# Nanobody designs against an Amycolatopsis anti-sigma factor antagonist

Target, an anti-sigma factor antagonist from Amycolatopsis (possibly a single domain of it): MATAETGFSLTVSDGARVVVTGELDLVTSPKLQEALAELVEAGTPAIEADLTGVTFFDSSALNVLLQTQKLVGEREVTLTISPSRQVRRVIDLTGVAEQFTLA

Starting nanobody (VHH): QVQLQESGGGLVQAGGSLRLSCAASGSTSIFEIMGWYRQAPGKQRELVAHSFLSGFTYYADSVKGRFTISRDNAKNTVYLQMNSLKPEDTAVYYCNALRFARDSDDEDYWGQGTQVTVSS

Co-folded model of the target and the binder:
Amino acid sequence: MATAETGFSLTVSDGARVVVTGELDLVTSPKLQEALAELVEAGTPAIEADLTGVTFFDSSALNVLLQTQKLVGEREVTLTISPSRQVRRVIDLTGVAEQFTLA
Amino acid sequence: QVQLQESGGGLVQAGGSLRLSCAASGSTSIFEIMGWYRQAPGKQRELVAHSFLSGFTYYADSVKGRFTISRDNAKNTVYLQMNSLKPEDTAVYYCNALRFARDSDDEDYWGQGTQVTVSS
């Protein structure tokens, strides 16, 4: 039986928390990049990326997180990432887990 | 079957340079990330550098400014230019290639390694 495809969703709450569900890939990762960059630009001191609903995560998405981490590291901004199993697996496979604060 | 073959290792004096190469064969696709790791005797394997298909590069702090990673997608090959080598860079260097898939297992391939020895 065919099912409806699960859609991508990104929401920003309380001016500090970005919640993503669905797939992060070359098409959707620019939306995450935009949301995180806007929070950094606004001077948000503690940014939360809730990626627990992410079902696919590739190199384009990892690139967004690494670039954001570099940006916040040059400021008094913290980024905390709550990974799904798939996000954590990619972070572990690429050997960059120590670059991030993982919840 | 995908196979990664490293070359370019050897013995070099401190302050010298080496260029490592790693060619992937048997692949029908371009890998999203190709990179280099190293392992010194008695130590854990550590990341040295990644080259992302997008052109983004990532380096371990211990090699920044001395090592340059690059790739040639037409040859399915990644390179590591190592300058200003130090005795502490002595290790076996391993090539790694990654591709992430929605509907199958991720691809995670490793070469057999090439020895780099830096004498003082």

The site combines a helical surface, including target S59, L62, N63, L66, Q67, R89, V90, L93, T94, V96 and Q99, with loops bearing F56 and the acidic E23, D25 and D58. Numbering is sequential along each chain rather than by an antibody scheme.

At the start, the binder's CDR1 meets target S59, CDR2 lies across the helices, and CDR3 reaches the loops and target R89. All structures here are computed, and every change in binding reflects how a model rates the predicted interface, not a measurement. Mutations are always in the binder, and each design is compared with the reference, the best design so far.

## F100Y

F100Y lowers predicted affinity. In CDR3, F100 rests against target D58 and V90. Tyrosine keeps these contacts and adds target S59, so lost packing is not the explanation. Its hydroxyl may be costly to bury without a hydrogen-bond partner.

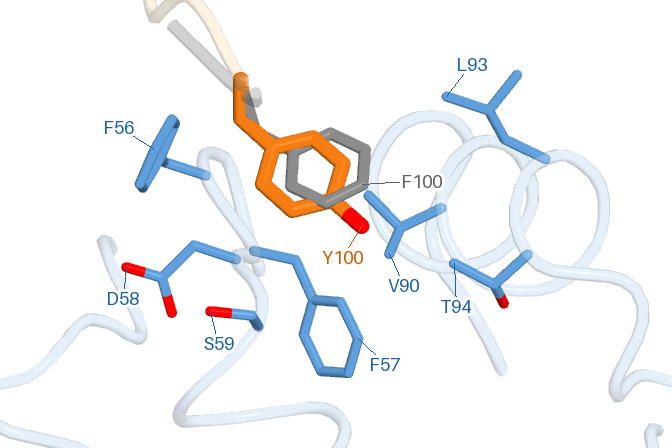
F100Y near target D58, S59 and V90, with the old side chain gray, the new one orange and target residues blue. Only one of the repeated predictions is pictured each time, with dashes for its possible hydrogen bonds; some don't hold up in repeat predictions, and the text doesn't count them.

## E32D and D105P

With E32D and D105P, the design ranks about level with the reference, which stays in place. E32 in CDR1 hydrogen-bonds to the side chain and backbone of target S59, but also sits near the like-charged target D58. The shorter aspartate only grazes S59, so lost bonds and reduced repulsion may cancel. CDR3 position 105 has no lasting target contact in either form.

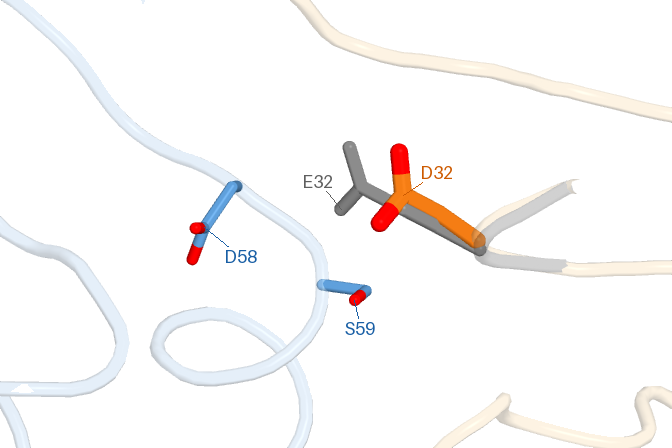
E32D beside target D58 and S59.

## I30T and Y58F

The design carrying I30T and Y58F is predicted to bind more tightly and becomes the reference. Y58 in CDR2 lies against target V96 and Q99 and hydrogen-bonds to the latter. Phenylalanine gives up that bond but keeps the packing and extends it to target L66, while binder D108 picks up target L93. A plain aromatic ring plausibly suits this largely nonpolar patch. Position 30 in CDR1 stays off the target, although its share of the gain cannot be separated.

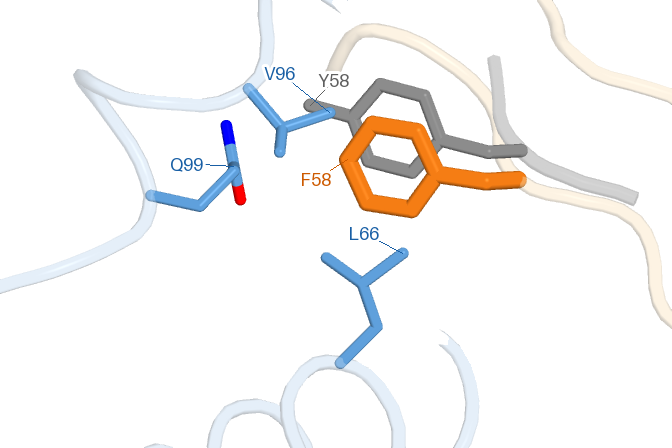
Y58F with target L66, V96 and Q99.

## F56L and F100V

Predicted affinity decreases sharply with F56L and F100V. Binder F56 in CDR2 spans target N63, L66 and Q67, whereas leucine reaches only N63. Valine at 100 holds target V90 but loses D58 and S59. Binder R102 also loses its salt bridge to target D25, and new contacts from binder S54, L98 and A101 do not compensate. The smaller side chains probably leave the surface underfilled, though neither can be blamed alone.

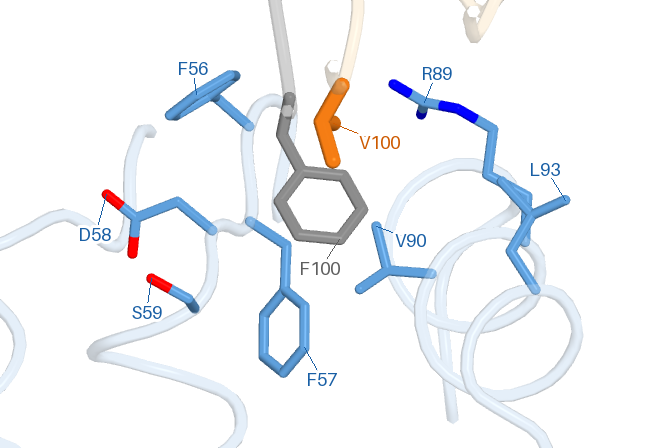
F100V near target D58, S59 and V90.

## R102Y

The calculation strongly disfavors R102Y. R102 in CDR3 lies against target E23 and F56 and forms salt bridges with target E23 and D25. Tyrosine preserves the packing but has no charge to offer the acidic pair, the likely source of the loss. Binder E32 also loses its hydrogen bonds to target S59.

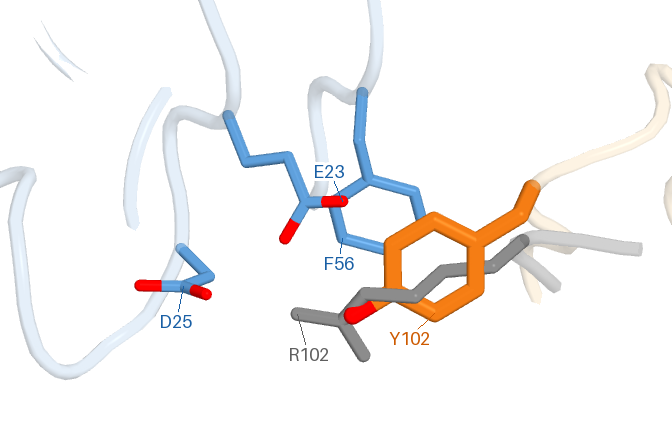
R102Y beside target E23, D25 and F56.

## L53I

L53I ranks higher and is carried forward. Neither side chain at this CDR2 position touches the target consistently, so contacts do not explain the gain. The β-branched isoleucine might help shape the loop next to binder F52.

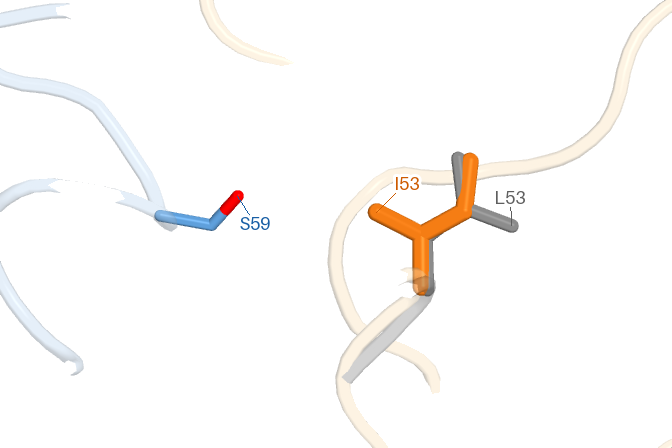
L53I with target S59 nearby.

## D108N

D108N leaves predicted affinity essentially unchanged and is not kept. Aspartate and asparagine at this CDR3 position both just brush target L93, which suggests that the charge matters little. Binder L98 slips off target T94 at no apparent cost.

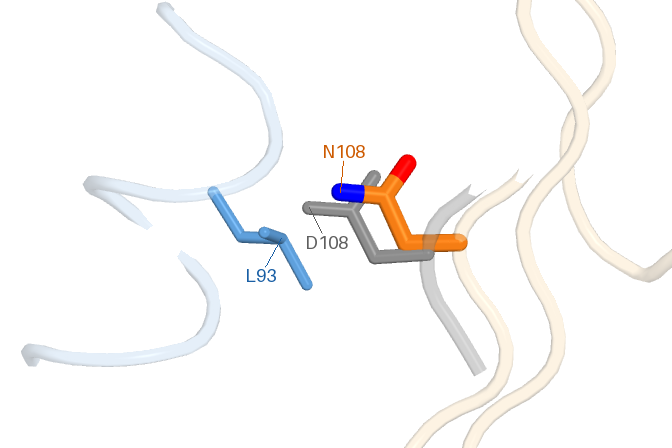
D108N next to target L93.

## D106W

The D106W design is predicted to bind much more weakly. D106 in CDR3 pairs with target R89 and leans on L93. Tryptophan covers target D58, V90 and L93 but forfeits the salt bridge. Its bulk may also crowd its neighbors: binder F100 loses target V90, and binder R102 no longer packs against target E23. Farther away, binder S54 loses a hydrogen bond to target N63.

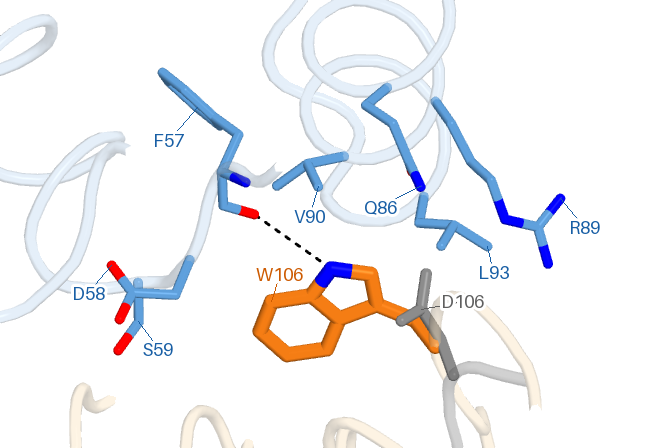
D106W among target D58, R89, V90 and L93.

## E32D and S54D

Predicted affinity increases with E32D and S54D, and this design becomes the reference. D32 again gives up the hydrogen bonds to target S59 and withdraws from target D58. In CDR2, D54 keeps the serine's hydrogen bond to target N63, and a carboxylate may be a better acceptor for that amide. Binder L98 gains target L93 while binder F52 loses target L66. The earlier neutral result with E32D hints that S54D contributes, but neither mutation is tested alone.

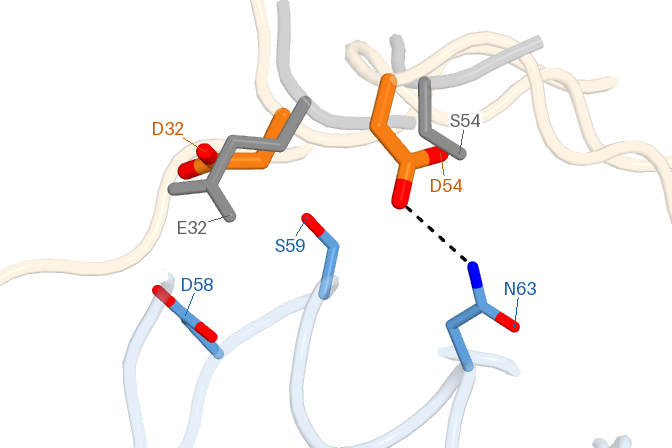
E32D and S54D with target D58, S59 and N63.

## F52L and F100L

F52L with F100L ranks far lower. F52 in CDR2 sits on target S59, L62 and N63, and leucine loses the nonpolar L62. At position 100, leucine keeps target D58 and V90 but loses the ring of target F56. Binder L98, R102 and D108 shed packing too. Hydrophobicity alone seems insufficient at one or both of these aromatic positions.

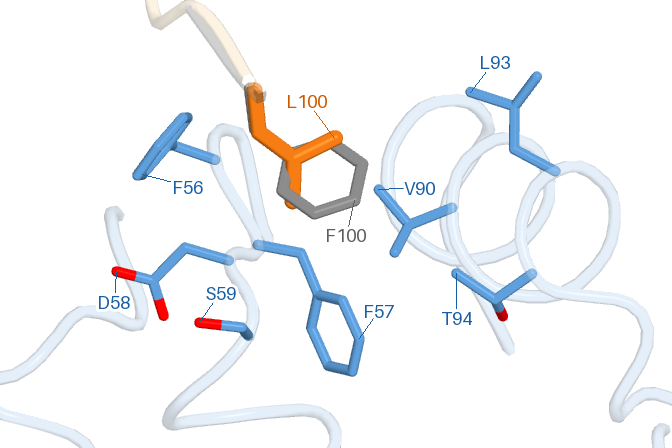
F100L near target F56, D58 and V90.

## I33R and R102H

Combining I33R and R102H causes a large drop in predicted affinity. The model cannot place this design reliably, so its contacts are unknown. I33R puts a long, charged side chain where a compact CDR1 residue rests on target S59, while the shorter, mostly neutral histidine is unlikely to replace the salt bridges to target E23 and D25. Either could be responsible.

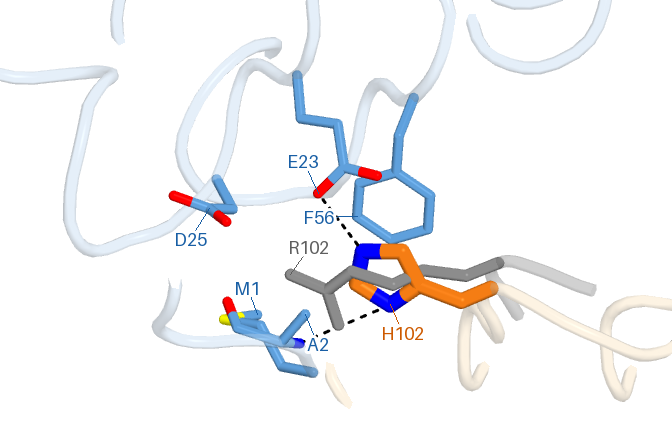
R102H with target E23, D25 and F56.

## R102Y with D32, I53 and D54

On the current reference, R102Y is again disfavored by the calculation, though less severely. Tyrosine still lies against target E23 and F56 without the salt bridges. This time there are no hydrogen bonds from binder E32 to lose, which may account for the smaller penalty. The repeated loss points to the charge as important.

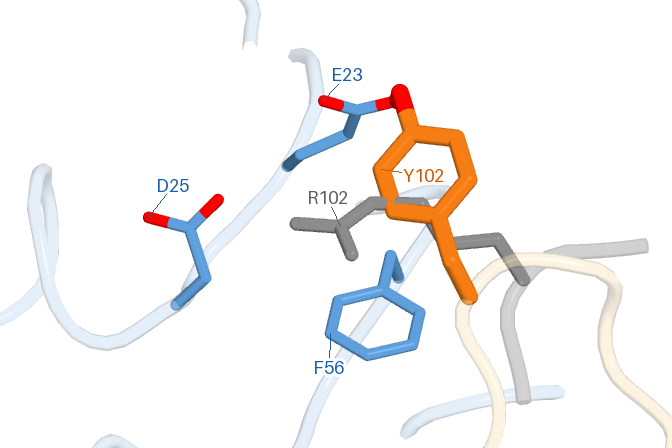
R102Y against target E23, D25 and F56.

## D108F

D108F is predicted to weaken binding. Phenylalanine touches target L93, as aspartate does, and gains no further partner. Meanwhile binder L98 loses target L93 and T94, and binder R102 loses its packing on target E23. Since asparagine is tolerated here, the ring's bulk is a likelier problem than the missing charge.

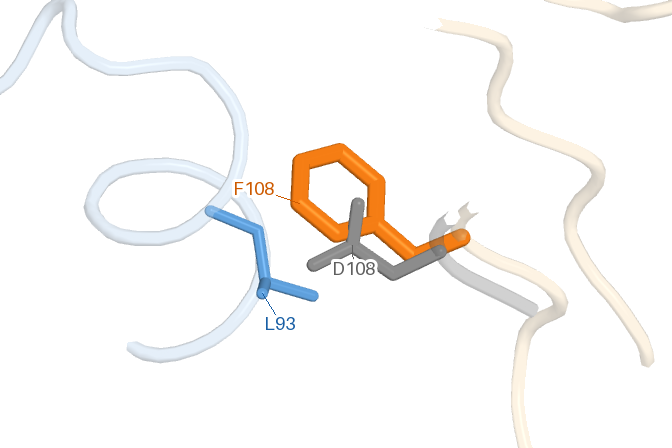
D108F beside target L93.

## S29K

S29K makes no appreciable difference to the ranking, and the reference stands. Neither residue at this CDR1 position engages the target, so the added charge presumably faces solvent.

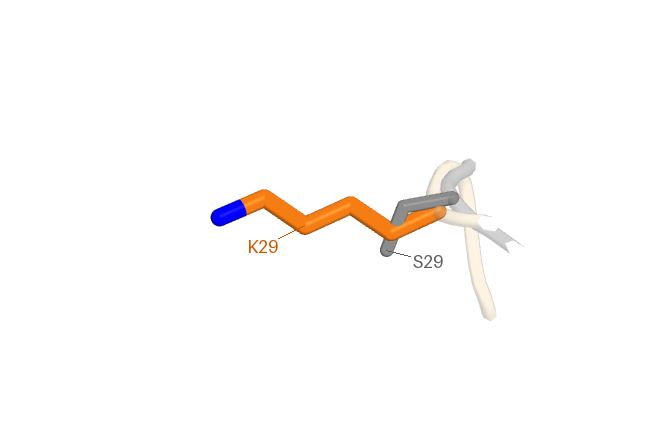
S29K, with no target residue close enough to be drawn.

## D54Y and F58L

The pair D54Y and F58L ranks below the reference. Tyrosine at 54 trades the hydrogen bond to target N63 for contact with target L26. Leucine at 58 keeps target L66 but falls short of V96 and Q99, and binder R102 loses its packing on target E23. Either CDR2 mutation could account for the decrease.

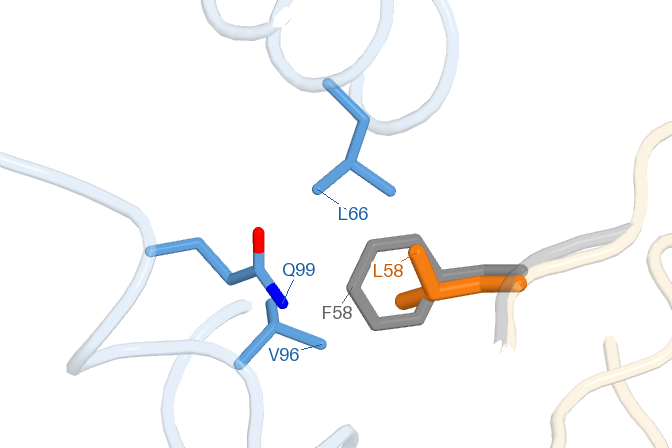
F58L with target L66, V96 and Q99.

## F56P

Predicted affinity falls with F56P. Like leucine before it, proline touches target N63 but not L66 or Q67, supporting the idea that this stretch of helix needs a broad side chain. Proline may also distort CDR2, since binder D54 loses its hydrogen bond to target N63.

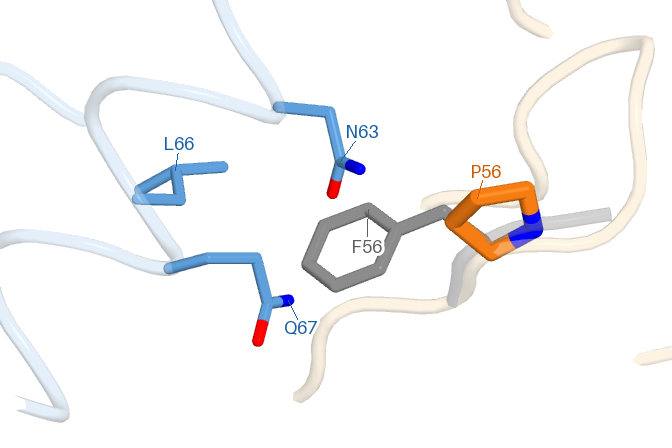
F56P facing target N63, L66 and Q67.

## D32N and I33V

D32N together with I33V is strongly disfavored in the calculation. Position 32 makes only glancing contact with target S59 either way, while valine loses most of the isoleucine's packing on that residue. These small contact changes do not readily explain so large a drop, and the two mutations cannot be separated.

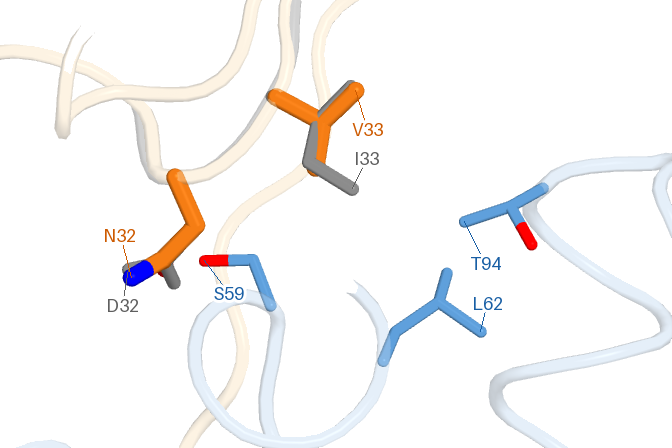
D32N and I33V near target S59, L62 and T94.

## The best design and what the predictions favor

The best design carries I30T, E32D, L53I, S54D and Y58F. It ranks far above the starting nanobody, and its interface is predicted with confidence.

Its sequence: QVQLQESGGGLVQAGGSLRLSCAASGSTSTFDIMGWYRQAPGKQRELVAHSFIDGFTFYADSVKGRFTISRDNAKNTVYLQMNSLKPEDTAVYYCNALRFARDSDDEDYWGQGTQVTVSS

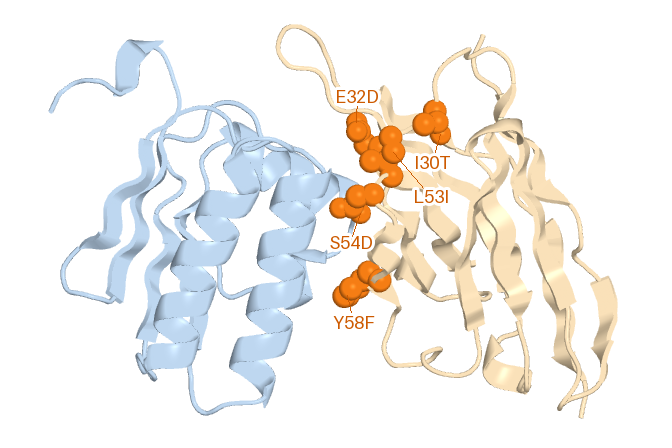
The final complex, with the target pale blue, the binder pale orange and side chains that differ from the start as orange spheres.

The predictions favor aromatic coverage of the helices and adjoining loop. Binder F52 covers target S59, L62 and N63; binder F56 covers target N63, L66 and Q67; binder F58 covers target L66, V96 and Q99; and binder F100 covers target F56, D58 and V90. Every design that shrinks one of these rings ranks lower, although only position 56 is shrunk on its own. At 100, phenylalanine is also preferred to tyrosine.

They also favor matched charges, with binder R102 against target E23 and D25 and binder D106 against target R89. The best design places a small hydrogen-bonding residue, D54, at target N63, keeps I33 on target S59, and has isoleucine at 53 for reasons the contacts do not reveal. Binder Y37 and H50 bond to the backbone of target T94 and L98 rests on target L93 and T94, but these positions remain untested.

The changes that the predictions argue against are smaller replacements for the interface rings, loss of either charge pairing, and bulky aromatics at binder positions 106 and 108, where added surface appears to come at the expense of neighboring CDR3 contacts.